The target was Cell wall hydrolase SleB domain-containing protein.

Target sequence: MSRIALPCSFGDLDIMARTVYGEARGEIDAGKIAVAWCIRNRAELDLGNDGKPDWWGEGIGGVCLKPYQFSCWLPNDPMFPKIKAAKARQLAECLESCFAVLGGEVPDPTGGATHYHASSIAAPPWAAGKTPVAIIGAHRFFRLI

Starting binder sequence: QFKIDDIDDLLGLLEKGIKISDKVSIPSKKDLKNYTPKEIRVLRRLYRFFKKVEKKTDEEIINDIKTFLLILSFENKQ

Predicted structure:
């Protein structure tokens, strides 16, 4: 398990915290940490690029803002106005999860997951026939390389 | 080994930054006390992250915290 800190700009941190808020604000701490680790895992695959296109986005902020990856950033999504208006008080728990993940303070509970979906929905096509690497809170996590 | 364990330590660091640089402006100590304990823990975590992970100077971190307070508060609804 990685205990290495991942540096990022304040702007990237702000975007990541709002992404966790939009995706997992109602989750237990372990669920927020799991979503944050999924974002980090995607960002680290971009940093380890071996000459392939950077299709998940560049860095933490790029990963979060990649179109259609996190619906809370779509202007028509009900969470979009909420993540834009969220203040430090509302983001505090999500920021703590981001710090724990980016600071290398907690191991990755998802085993390197890059994808997840709510346990309450039918498996999306990309999950069909695959076993989740972790089930944490209300989400099922998958490592799809 | 440096630790910030409460709001008074953080406020003292921010105030020291003001006294060291007359060109740097941060929210007043009163403004910081309007935040919840969770928000204060976030400021502590932010300081530690940028100090230890990003290797920033205290002046740089003070500027980041000033930006944090402005950005995270977002303008009230227009």
């Amino acid at each position: 398990m990685s205990r290495i800190a991942l540096p990022c700009s304040f702007g990237d941190l702000d975007i990541m915290a709002r992404t966790v808020y939009g995706e997992a604000r109602g989750e237990i701490d372990a669920g927020k940490i799991a979503v944050a680790w999924c974002i980090r895992n995607r960002a680290e695959l971009d940093l380890g690029n071996d000459g392939k296109p950077d299709w998940w986005g560049e860095g933490i902020g790029g990963v979060c803002l990649k179109p259609y990856q996190f619906s809370c950033w779509l202007p028509n999504d009900p969470m979009f106005p909420k993540i834009k208006a969220a203040k430090a008080r509302q983001l505090a728990e999500c920021l703590e999860s981001c710090f724990a993940v980016l600071g290398g303070e907690v191991p990755d509970p998802t085993g390197g997951a890059t994808h997840y979906h709510a346990s309450s929905i039918a498996a999306p096509p990309w999950a069909a026939g695959k076993t989740p690497v972790a089930i944490i809170g209300a989400h099922r996590f998958f490592r799809l390389i | 080994q440096f630790k910030i364990d409460d709001i008074d330590d953080l406020l003292g660091l921010l105030e020291k930054g003001i006294k060291i640089s007359d060109k740097v402006s941060i929210p007043s100590k009163k403004d910081l006390k309007n935040y919840t304990p969770k928000e204060i823990r976030v400021l502590r975590r932010l300081y530690r992250f940028f100090k230890k992970v990003e290797k920033k100077t205290d002046e740089e971190i003070i500027n980041d915290i000033k930006t944090f307070l402005l950005i995270l508060s977002f303008e009230n609804k227009q």

Every structure and every effect on binding described here came from prediction, and none was measured.

## Mutant 1: F74D

We began with F74D, which put a negative charge in place of an aromatic ring in a binder loop. The starting design had no reliable placement on the target, so F74 had no assignable partners. The substitution was predicted to be neutral. The placement stayed uncertain, and the starting design remained the parent.

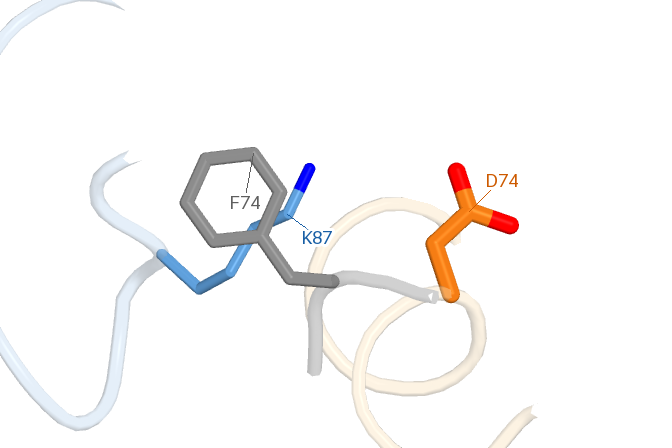
F74D near target K87, with the old binder overlaid on the new pose, the old side chain gray, the new one orange and target residues blue. Dashes in these pictures mark polar contacts in a single prediction; a bond that most other predictions lack is treated as absent in the text.

## Mutant 2: V42I

V42I added a methyl group in the binder's third helix, where the valine likewise had no assignable contacts. Computed binding went up, and this mutant became the parent. The complex now had a credible arrangement, with I42 against target A92. The extra carbon plausibly helped fill the space beside that small alanine.

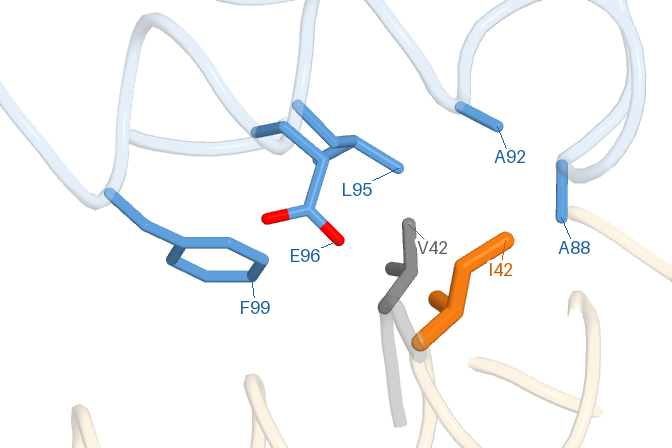
V42I with target A88, A92, L95, E96 and F99.

## Mutant 3: I42F+E54D+I71T

In the parent, I42 met target A92, and I71, in the fourth helix, grazed target R18. Binder E54 formed a salt bridge with target R3, lay against P7 and C8, and hydrogen-bonded to the C8 backbone. The triple substitution brought a large predicted loss, and the binder could no longer be placed reliably. A ring may have crowded position 42, or aspartate may have fallen short of glutamate's partners, but the three effects could not be separated.

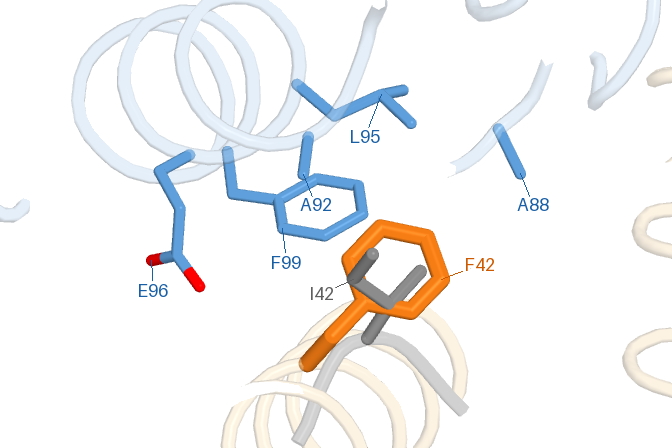
I42F with target A88, A92, L95, E96 and F99.

## Mutant 4: L72G

L72G removed a fourth-helix side chain that rested on target F10 and A88, at a position also joined to A88 by a backbone hydrogen bond. The mutant underperformed in silico. G72 only brushed target K87 and A88, and the binder shifted: its K38 paired with target E93, and its D64 replaced T67 against target F10. Glycine probably cost both hydrophobic contact and helix stability.

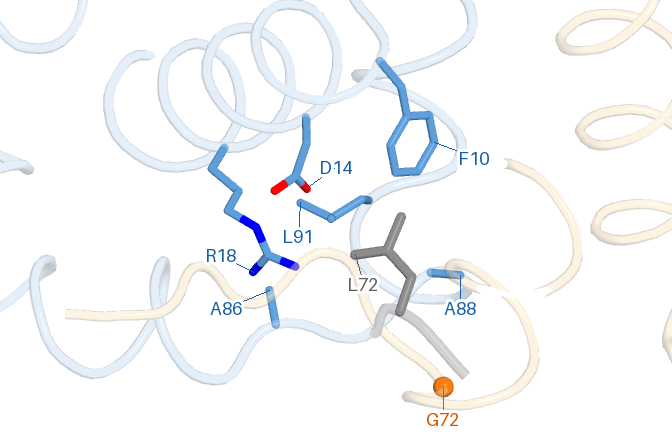
L72G with target F10, D14, R18, A86, A88 and L91.

## Mutant 5: F50I+E54A+I71V

Here all three side chains got smaller. Binder F50, in the third helix, had covered target S9, F10 and L13, while E54 held target R3, P7 and C8, and I71 skimmed R18. Computed binding fell sharply, leaving no trustworthy placement. Losing an aromatic face and a polar anchor together was a plausible cause, though no single substitution could be blamed.

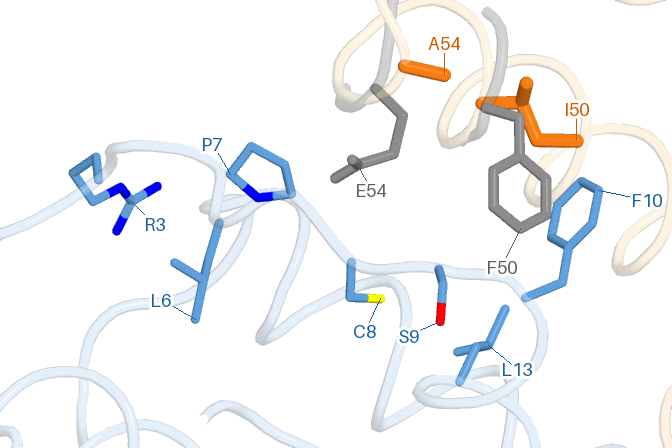
F50I and E54A with target R3, L6, P7, C8, S9, F10 and L13.

## Mutant 6: F50W+V53E

This mutant enlarged the ring facing target S9, F10 and L13. It also put a charge at binder V53, which had touched target R3 and hydrogen-bonded to it through the backbone. The pair was predicted to be strongly deleterious, and the docking became uncertain. Tryptophan may have been too bulky, or glutamate poorly suited to a spot near target L102 and G103.

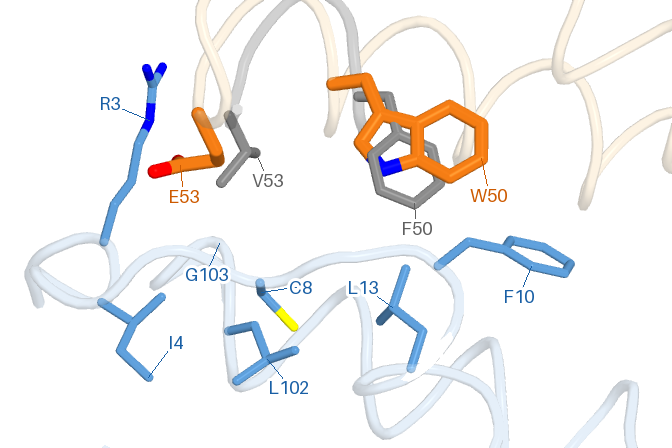
F50W and V53E with target R3, I4, C8, F10, L13, L102 and G103.

## Mutant 7: F68Y+N76S

Binder F68 sat against target F10 and A88, and N76, in the loop after the fourth helix, lightly touched target K87 and R89. With both substituted, computed binding was essentially unchanged, and the parent stayed. Y68 kept the same partners, presumably because it kept the ring. S76 grazed only K87, and binder F74 lost touch with target A88.

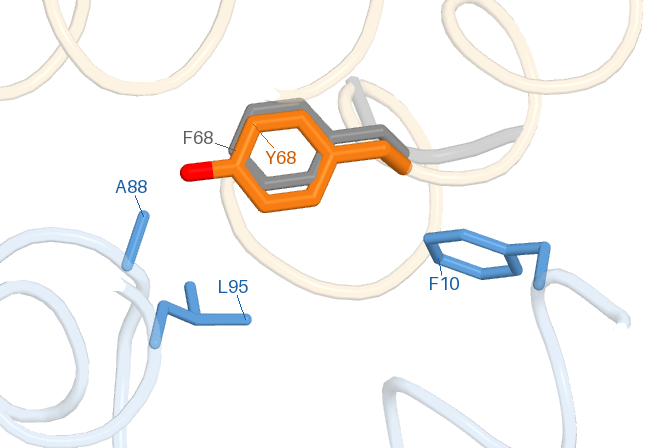
F68Y with target F10, A88 and L95.

## Mutant 8: I65P

I65P lay in the fourth helix, at a residue with no consistent target contact. The result was a large predicted loss, with no dependable model of the complex. Proline cannot donate a backbone hydrogen bond, so it likely distorted the helix that presented binder F68 and L72.

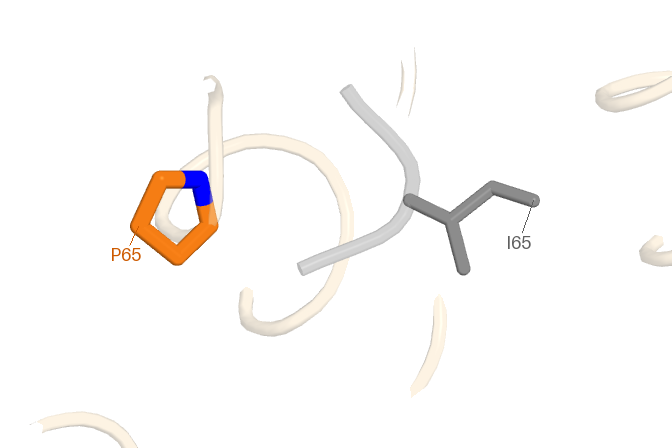
I65P, with the mutant overlaid on the parent's pose and no target residue close enough to draw.

## Mutant 9: L46F

L46F enlarged a third-helix residue that touched target F99. Computed binding went down. F46 reached target F10 as well as F99, binder K38 paired with target E93, and binder V53 moved from target R3 to A5 and P7. The added contacts did not explain the loss.

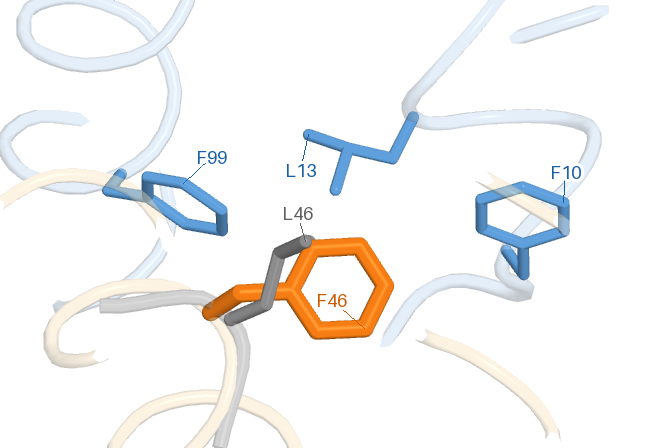
L46F with target F10, L13 and F99.

## Mutant 10: V53L

Next, V53L lengthened the binder residue beside target R3 while keeping it hydrophobic. This was predicted to be deleterious, and the binder's position became uncertain. Together with the mutant containing V53E, it hinted that this site had little room for a longer side chain.

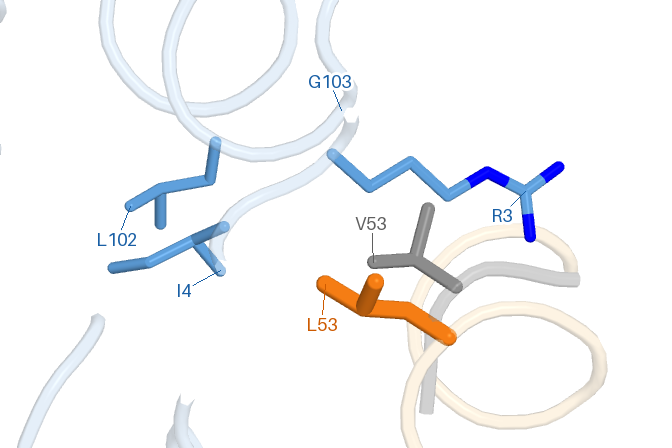
V53L with target R3, I4, L102 and G103.

## Mutant 11: E54Q+I71V+L72Y

These substitutions neutralized E54, the partner of target R3, P7 and C8, trimmed I71 near target R18, and put a ring at L72, beside target F10 and A88. The mutant outperformed the parent in silico and replaced it.

Q54 gave up the salt bridge but kept P7 and C8, hydrogen-bonding to the target backbone at both L6 and C8. V71 brushed target D14 and R18. Y72 lay against target F10, D14, A88 and L91 and hydrogen-bonded to D14. Binder V53 lost target R3, and F68 lost A88. An amide can donate bonds to an exposed loop backbone, and tyrosine suits a greasy patch with an acidic rim, so either could have contributed.

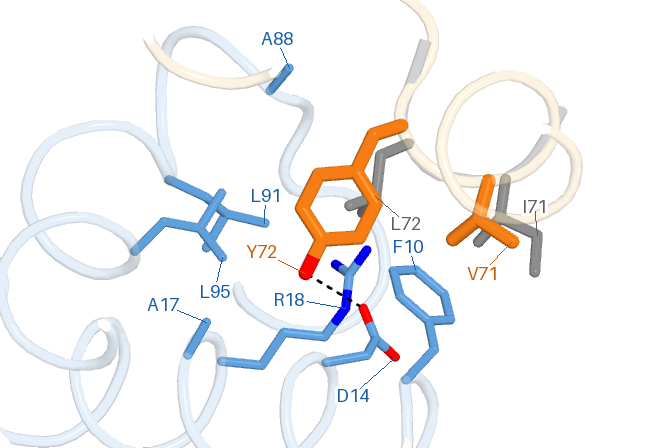
L72Y and I71V with target F10, D14, A17, R18, A88, L91 and L95.

## Mutant 12: L46F

L46F was tried again on the new parent, where the leucine still touched target F99. This time it was predicted to be neutral and was not kept. F46 spanned target F10, L13 and F99. The differing outcomes suggested that the ring's value depended on the rest of the binder.

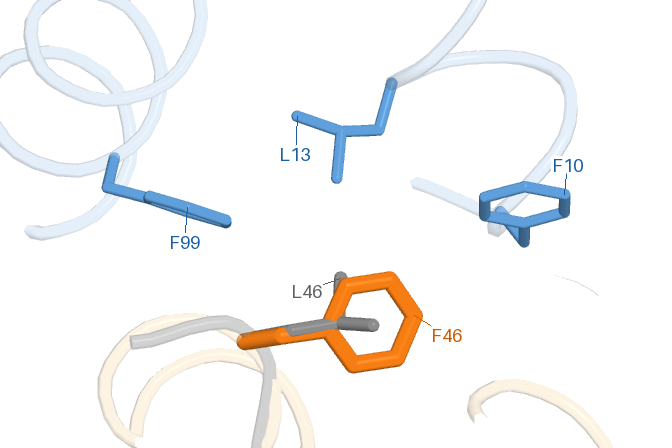
L46F with target F10, L13 and F99.

## Mutant 13: D64Y

D64Y replaced a fourth-helix acid lying against target F10. Computed binding held about level, so the parent stayed. Y64 also met F10, while binder L46 lost target F99. An additional ring here apparently offered no net advantage.

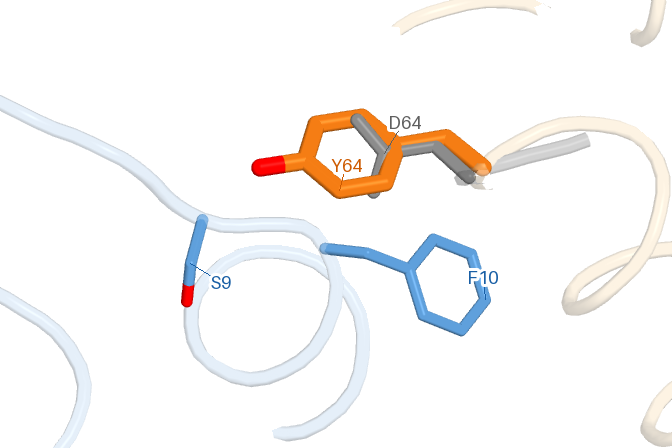
D64Y with target S9 and F10.

## Mutant 14: F49Y+Q54E

Binder F49, in the third helix, nestled against target C8, F99 and L102, and Q54 bonded to the target backbone at L6 and C8. Adding a hydroxyl to one and restoring the other's charge gave a predicted loss. Y49 kept its partners and gained backbone bonds to L6 and C8, whereas E54 lost the L6 bond. Binder V53 moved from target G103 to A5 and P7. Burying a hydroxyl or losing the amide donor may have outweighed the new bonds.

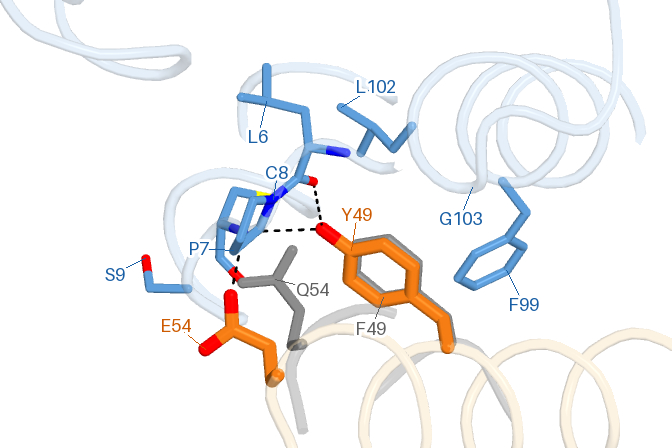
F49Y and Q54E with target L6, P7, C8, S9, F99, L102 and G103.

## Mutant 15: R45T+K56E

Binder R45, in the third helix, formed salt bridges with target E96 and E105 and leaned on F99. K56, in a binder loop, only skimmed target S9 and F10. The double mutant badly underperformed in silico and could not be docked reliably. Threonine has neither arginine's reach nor its charge, making R45T the likelier cause, although it was not tested alone.

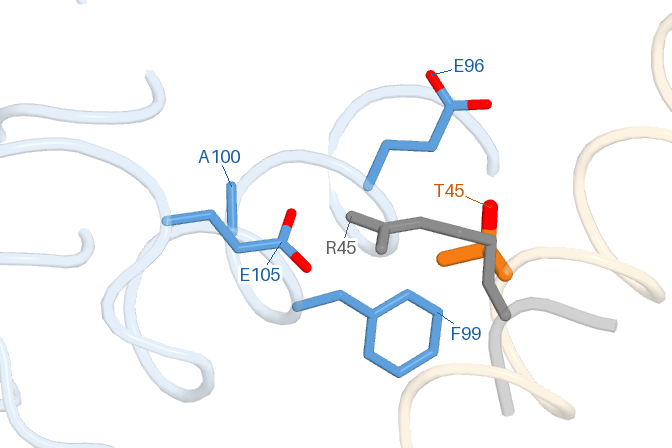
R45T with target E96, F99, A100 and E105.

## Mutant 16: L46F+L69I

This mutant combined L46F, at the residue facing target F99, with L69I, at a fourth-helix residue lacking any persistent target contact. Computed binding rose sharply, and both substitutions were kept.

F46 again spanned target F10, L13 and F99, and I69 still had no regular partner. Binder F68 gained target L95, while V71 and Y72 made backbone hydrogen bonds with target K87 and A88, respectively. Because L46F alone had been neutral on this parent, L69I made the difference, at least alongside F46. It may have acted indirectly, by adjusting how the fourth helix sat.

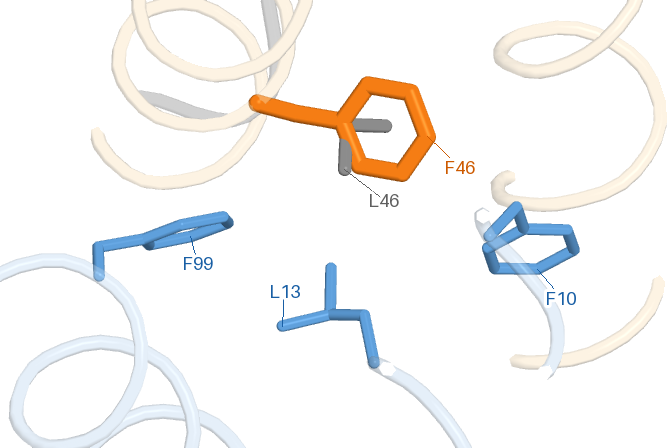
L46F with target F10, L13 and F99.

## What the predictions favored

The best design overall was mutant 16, carrying V42I+L46F+E54Q+L69I+I71V+L72Y. It had a confidently modelled interface and a large predicted gain over the start.

Final binder sequence: QFKIDDIDDLLGLLEKGIKISDKVSIPSKKDLKNYTPKEIRILRRFYRFFKKVQKKTDEEIINDIKTFILVYSFENKQ

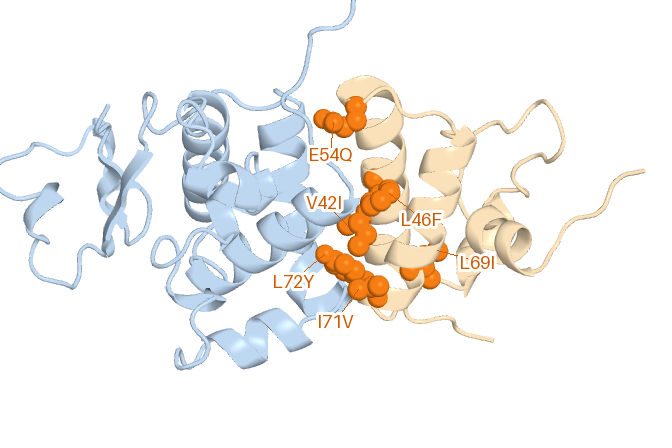
The final complex, with the target pale blue, the binder pale orange and the side chains that differ from the start shown as orange spheres.

The predictions favored two binder helices laying aromatic side chains across the target's hydrophobic patch of F10, L13, L95, F99 and L102. Binder F49, F50 and F68 did this from the first well-placed design onward, and F46 joined them profitably only alongside I69. Position 72 suited a large residue, with tyrosine also bonding to target D14. Position 42 favored isoleucine against target A92, and position 53 a compact valine by G103.

Around that core, the favored design offered the positive charges of R41 and R45 to target E96, with R45 also reaching E105. It presented a neutral amide at position 54 to the target's L6 and C8 backbone. Binder positions 64 and 76 appeared more tolerant.

The predictions argued against proline at 65, glycine at 72 and longer side chains at 53. Less certainly, since these came in combinations, they disfavored removing R45, replacing F49 or F50, shortening residue 54 and placing a ring at 42.